# A helical minibinder against a cupin domain

A surface that mixes aromatic rings, charged side chains and exposed backbone poses a chemical problem: a binder must cover the nonpolar parts while compensating the polar groups for the water they lose. The site studied here, formed by strands and loops of a cupin domain-containing protein from the Bacteroidota/Chlorobiota group, was such a surface.

Target sequence: MNTFRVTRVYHDAAGESHFAEDEYPLTDKGAIGSLSEQVQVKSLIFRTVPPTYDFDFHNAPQKQFIVLLDGSIEIETSLGEKRVFNAGEVIKVEDTEGKGHRTRNLIPVTRHSVFITYE

Starting binder, a design of three helices: MTPAEEARRYFAKERARARRRLEEAEREGASPGDVAYFRRQLAFVEEAEQLFEEGGDESIAFIIFA

A model of the two together, with the target as the first chain:
Amino acid sequence: MNTFRVTRVYHDAAGESHFAEDEYPLTDKGAIGSLSEQVQVKSLIFRTVPPTYDFDFHNAPQKQFIVLLDGSIEIETSLGEKRVFNAGEVIKVEDTEGKGHRTRNLIPVTRHSVFITYE
Amino acid sequence: MTPAEEARRYFAKERARARRRLEEAEREGASPGDVAYFRRQLAFVEEAEQLFEEGGDESIAFIIFA
Repeated sequence: MNTFRVTRVYHDAAGESHFAEDEYPLTDKGAIGSLSEQVQVKSLIFRTVPPTYDFDFHNAPQKQFIVLLDGSIEIETSLGEKRVFNAGEVIKVEDTEGKGHRTRNLIPVTRHSVFITYE
Repeated sequence: MTPAEEARRYFAKERARARRRLEEAEREGASPGDVAYFRRQLAFVEEAEQLFEEGGDESIAFIIFA
């Protein structure tokens, strides 16, 4: 099945944060490409992030997609798993409770991202 | 809860967490570099919270800490 994969950061019942893979099925629409079902969202926010961004373990303030337009980041979950995300990747961040995750820039540049919040 | 109330709760939670980490590092005699890191973390949260309170822009909470 053709899918669009998005890494998700979530918290479990014990308050530990984890990575998971969400897969959005894509339906073939011929010449226009393949589309997922519509995803309901609340708001869209454009953001720049300072070159030295490094924020210790914290919760997502609300559920959101992050679209990385440039730069590179590392996210660390509470049990120590680390992943690197580069320009063009979409991350789904929803660990609104628990120990949270740490985010830091790997490339010391002002980076650009889009945040898309959801319920 | 209103978005402003949600933002206040979020900042209070994260400020308390950052302060605890700094106090713990100081109590346990962590290295000067570690203490400086935790001090910067607390300052970051406090600065963001101050900007929210001064401008009333709850979006600061919902962007900065993702």

All structures and outcomes below are predictions from a structural model, plausible but untested by experiment. Each mutant was compared with the parent, the best design up to that point.

## 1. F44S+A66T

F44S+A66T was disfavored by the calculation. Binder Phe44, in helix 2, had rested against target Tyr53 and Phe55, whereas serine only grazed Phe55, and binder Val45 lost hold of that ring. At the binder's C-terminus, Thr66 hydrogen-bonded to target Arg47 and Tyr53 but gave up alanine's packing against Gln64 and Ile66. The lost aromatic contact was a plausible cause, although the substitutions were not separated.

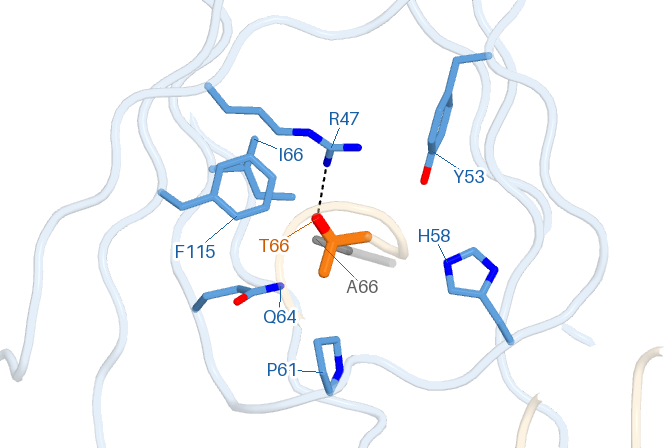
A66T near target Arg47, Tyr53 and Phe115, with the old side chain gray, the new one orange and target residues blue. Dashes in these pictures mark polar contacts in a single prediction; the text counts only contacts that most of the models share.

## 2. K13Q+R17V

K13Q+R17V came out behind in the prediction. In the parent's helix 1, Lys13 and Arg17 both hydrogen-bonded to target Asn59, and between them reached the backbone of Thr96, Gly98 and Lys99. The mutant could not be placed reliably. Its shorter, uncharged side chains were presumably less able to bridge these two target loops.

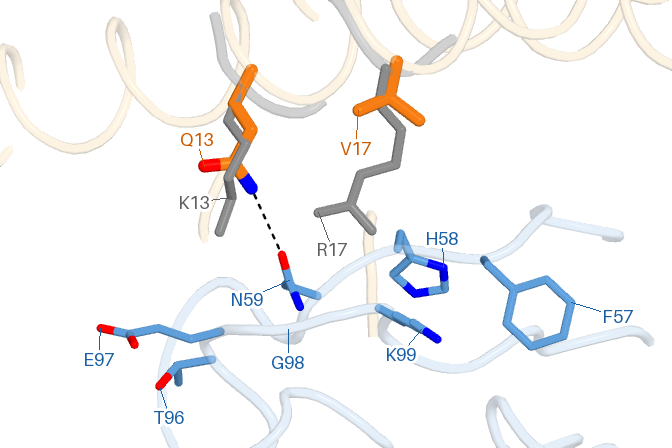
K13Q+R17V beside target Asn59, Thr96, Gly98 and Lys99.

## 3. R17P+I63K

R17P+I63K was predicted to be severely damaging, and no dependable binding geometry emerged. The binder lost the hydrogen-bonding side chain of Arg17, and proline probably distorted helix 1. In helix 3, lysine put a charge where Ile63 had lain against target Ile45, Arg47 and Phe115. Either substitution could have contributed.

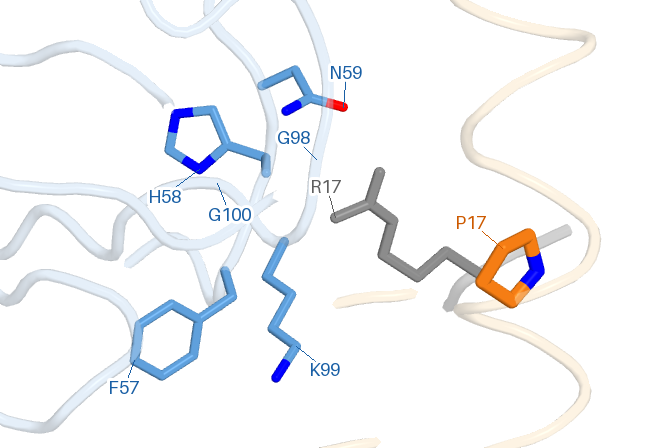
R17P laid onto the parent's pose, near target Asn59, Gly98 and Lys99.

## 4. Y10L

Y10L was predicted to weaken binding. Binder Tyr10, in helix 1, had covered target Asn59 and Pro61 while hydrogen-bonding to the Asn59 backbone. The mutant's placement was uncertain, but leucine lacks both the flat ring and the hydroxyl that seemed to suit this loop.

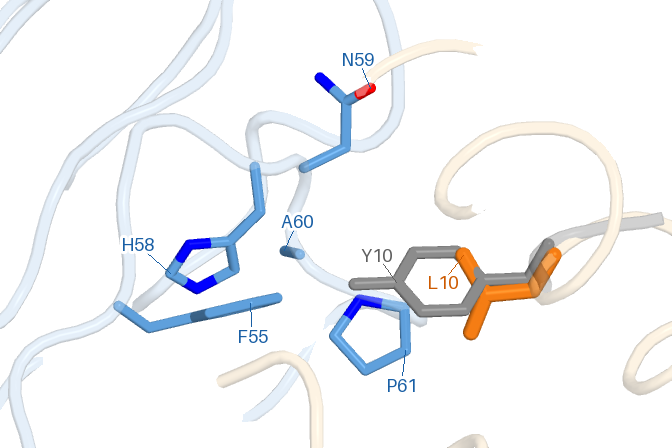
Y10L beside target Asn59, Ala60 and Pro61.

## 5. I64L

I64L was favored by the calculation and became the parent. Binder Ile64, in helix 3, had made backbone hydrogen bonds to target Arg47 and Tyr53, and leucine kept only the first. The contacts did not explain the gain, though moving the side-chain branch away from the backbone may have eased the helical conformation.

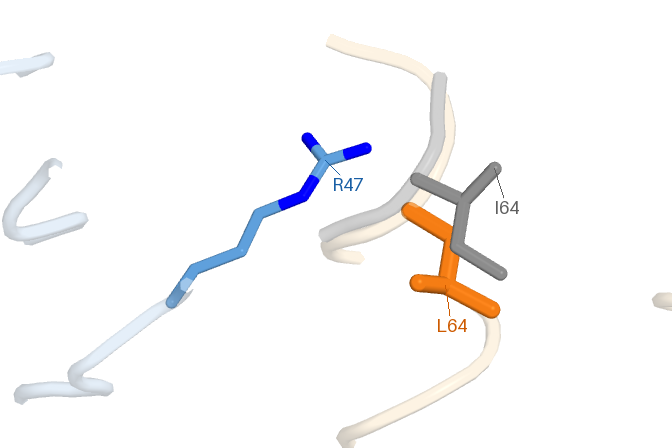
I64L beside target Arg47.

## 6. A61P+A66G

A61P+A66G came out ahead in the prediction, and both substitutions were carried forward. In helix 3, the binder's new proline brushed target Pro61, where alanine had made no stable contact. The binder's terminal backbone, bonded to target His101 and Thr103 in the parent, now engaged Tyr53 and Arg111. Binder Phe62 also gained packing against target Gln64 and Thr117, as did binder Phe65 against target Ala60. A rigid proline and a flexible glycine may together have reseated this end of the chain.

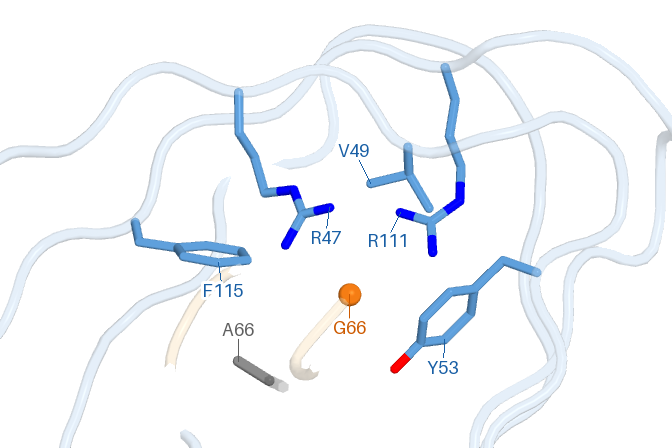
A66G with the old binder laid onto the new pose, near target Arg47, Tyr53 and Arg111.

## 7. F62K

F62K was predicted to be tolerated, with no clear change, and the parent was retained. Binder Phe62, in helix 3, had lain across a broad target patch including Ile45, Pro61 and Phe115, while lysine found no lasting partner. New contacts from binder Leu64 and Phe65 may have compensated. Even an extensively packed residue can thus appear replaceable.

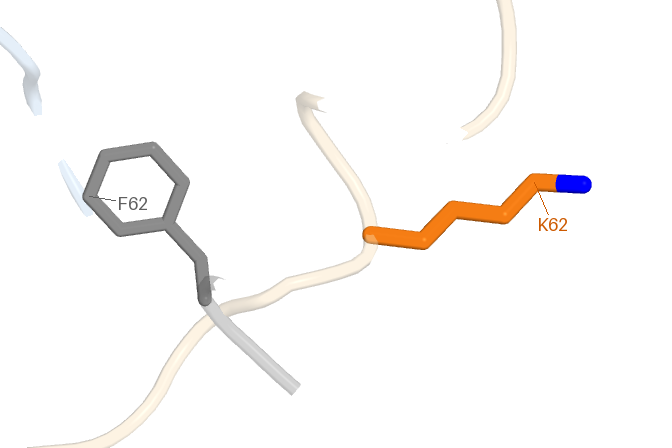
F62K with the old binder laid onto the new pose and no target residue near enough to draw.

## 8. E14F+G66L

E14F+G66L gave a large predicted loss. In helix 1, binder Phe14 kept contact with target His58 and added Phe55, but forfeited glutamate's hydrogen bond to the Asn59 backbone. Binder Leu66 leaned on target Phe115 instead of bonding to Tyr53 and Arg111, and binder Lys13 and Arg21 also lost contacts. Both substitutions exchanged hydrogen bonds for nonpolar packing, apparently a poor trade overall.

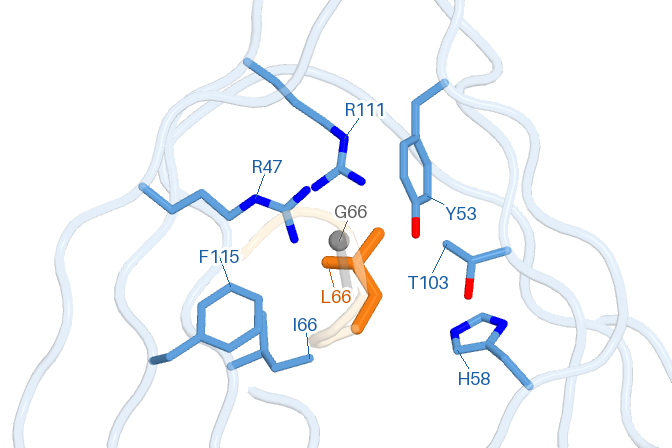
G66L among target Tyr53, Arg111 and Phe115.

## 9. R21Q

The calculation disfavored R21Q. Binder Arg21, in helix 1, had formed a salt bridge with target Asp56, packed against Phe57 and bonded to its backbone. Glutamine scarcely reached Asp56. A new hydrogen bond from binder Arg17 to the target Phe57 backbone seemingly could not make up for the missing charge pair.

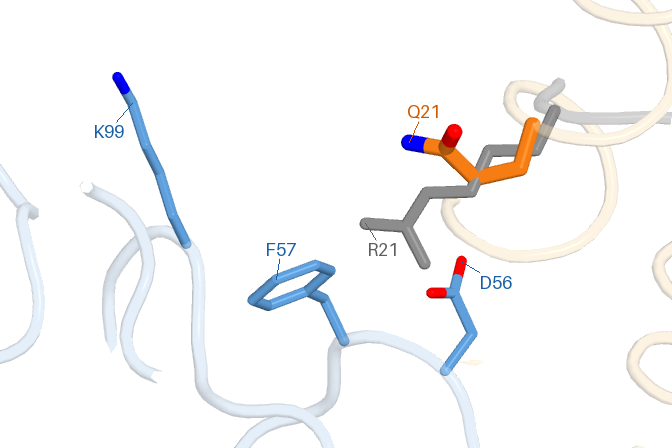
R21Q near target Asp56, Phe57 and Lys99.

## 10. F44I

F44I fell behind the parent in the prediction. Isoleucine preserved the binder's contact with target Phe55 but lost Tyr53, as serine had in the first mutant. Hydrophobicity alone therefore seemed insufficient, and spanning both target rings probably took the reach and flat face of phenylalanine.

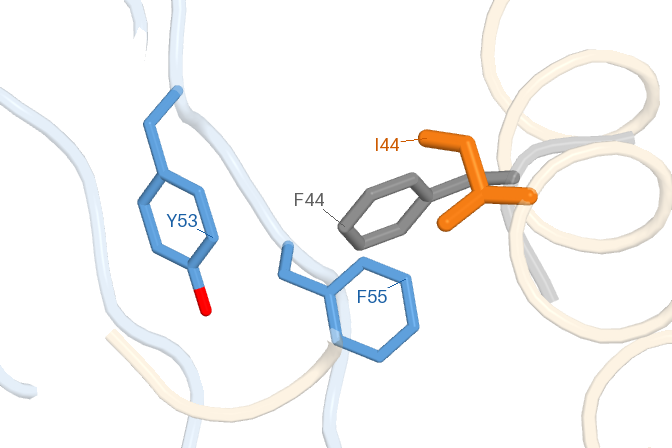
F44I beside target Tyr53 and Phe55.

## 11. F65E

F65E was predicted to strengthen binding and was adopted. Phe65, in the binder's tail, had filled a target pocket lined by His58 and His101 along with nonpolar residues such as Ile66, Val93 and Phe115. Glutamate packed less extensively, but it kept the backbone bond to target Arg47 and hydrogen-bonded to both histidines. Satisfying these polar groups apparently outweighed both the reduced packing and the separation of binder Arg21 from target Phe57.

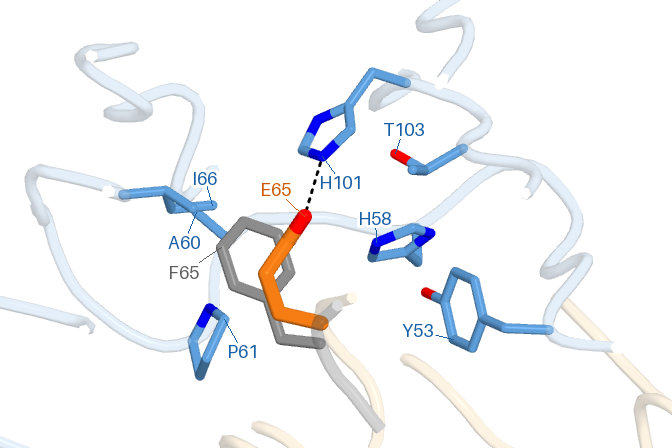
F65E among target His58, Pro61, Ile66 and His101.

## 12. E65W

E65W was predicted to be damaging. The binder lost its hydrogen bonds to target His58 and His101, and tryptophan made only a backbone bond to Tyr53. The indole was perhaps too bulky for the pocket, since it recovered none of phenylalanine's earlier packing.

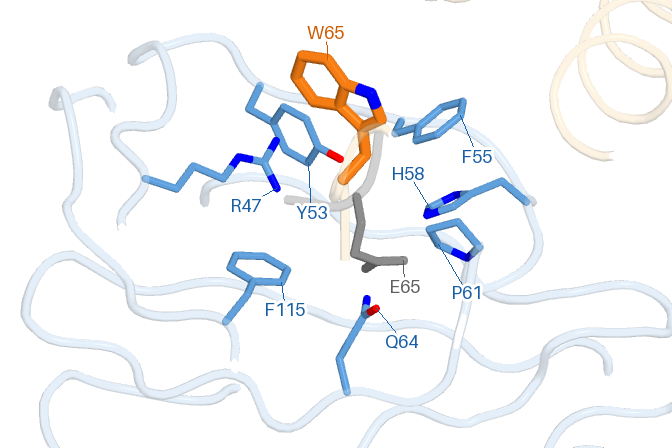
E65W near target Arg47, Tyr53, His58 and Phe115.

## 13. F38L+I63T

F38L+I63T brought a predicted loss. Binder position 38, in helix 2, only skimmed target Asp56 with either side chain. Binder Thr63 lost the backbone hydrogen bond that isoleucine had made to target Arg47. This was the more visible change, although its effect was not isolated.

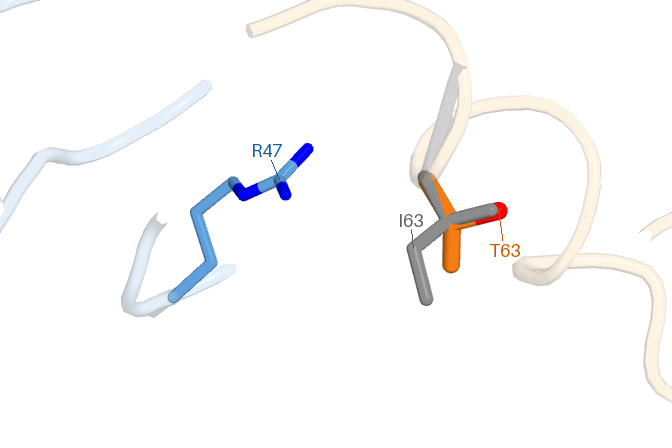
I63T beside target Arg47.

## 14. Y10V+G66F

Y10V+G66F was strongly disfavored by the calculation, which found no reliable placement. Valine removed the binder ring and hydroxyl that had engaged target Asn59 and Pro61. Phenylalanine added bulk where the binder's terminal glycine had bonded to target Tyr53 and Arg111. Both echoed earlier unfavorable mutants, but their shares remained unknown.

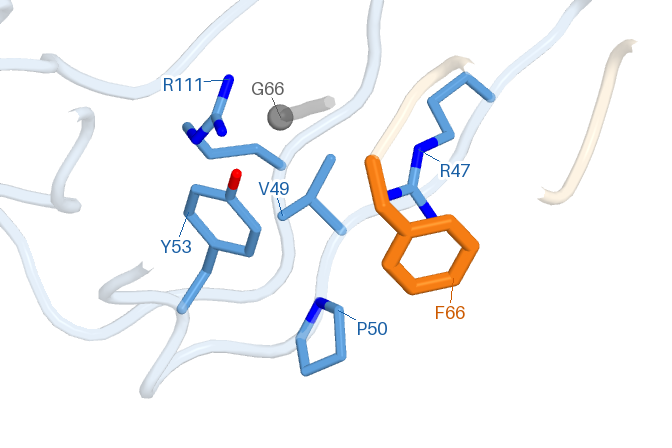
G66F laid onto the parent's pose, near target Val49, Tyr53 and Arg111.

## 15. R21K

R21K was essentially neutral in the prediction, so arginine stayed. Binder Lys21 preserved the salt bridge to target Asp56. Set beside R21Q, this suggested that positive charge mattered more here than the particular group carrying it.

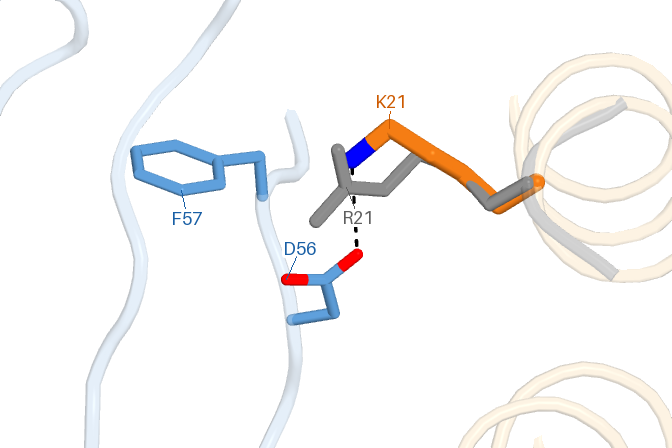
R21K beside target Asp56 and Phe57.

## 16. Q41N

Q41N was predicted to be advantageous and was kept. Like glutamine, binder Asn41 in helix 2 lay against target Phe55 and Asp56 and hydrogen-bonded to the Asp56 backbone. Elsewhere, binder Glu65 gained contact with target Ile66, but that had also happened with the neutral R21K. The shorter amide may have fitted with less strain, although the contacts offered no clear explanation.

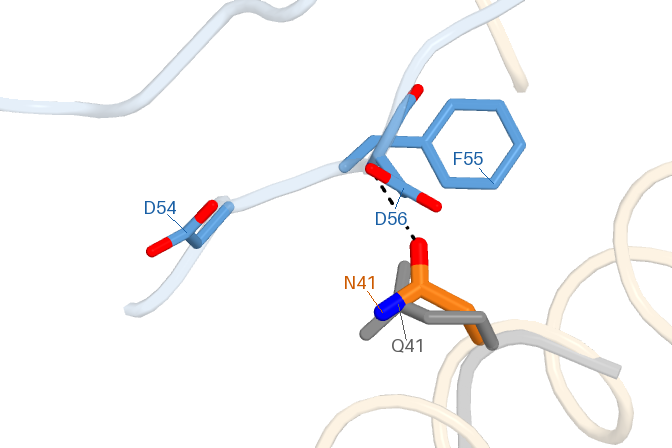
Q41N near target Asp54, Phe55 and Asp56.

## What the target wants from a binder

The best design carried Q41N+A61P+I64L+F65E+A66G and came out far ahead of the start in the prediction, with a confidently modelled interface.

Final sequence: MTPAEEARRYFAKERARARRRLEEAEREGASPGDVAYFRRNLAFVEEAEQLFEEGGDESIPFILEG

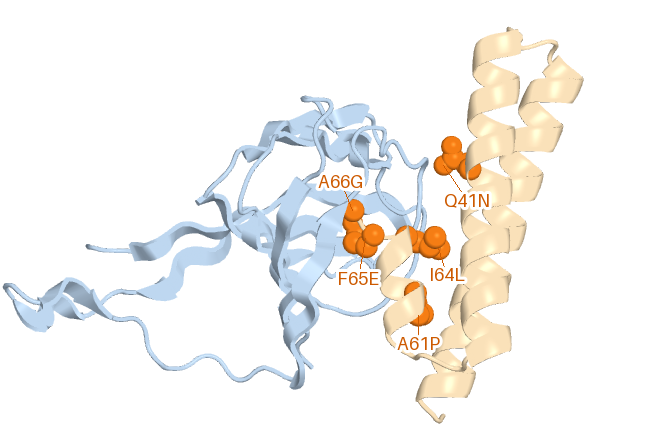
The whole final complex, with the target pale blue, the binder pale orange and side chains that differ from the start as orange spheres.

Along binder helix 1, the predictions favored polar recognition of the target's loops. Tyrosine suited position 10, against target Asn59 and Pro61, and either arginine or lysine suited position 21, opposite target Asp56. Binder Lys13, Glu14 and Arg17 supplied further hydrogen bonds around target Asn59, although they were varied only in double mutants.

On helix 2, the calculation preferred phenylalanine at 44, spanning target Tyr53 and Phe55, and the shorter amide at 41. Binder Tyr37, bonded to target Asp54 and Arg102, was never varied. Toward the C-terminus, it favored leucine at 64 and glutamate at 65, the latter facing target His58 and His101. Paired substitutions also supported proline at 61, isoleucine at 63 and glycine at 66, while position 62 accepted phenylalanine or lysine.

The predictions argued against replacing the rings at binder positions 10 and 44 with smaller side chains, removing the charge at 21, or placing tryptophan at 65. Less directly, they discouraged proline at 17 and bulk at 66. Where the target offered hydrogen-bonding partners, satisfying them was generally favored over covering them with nonpolar surface.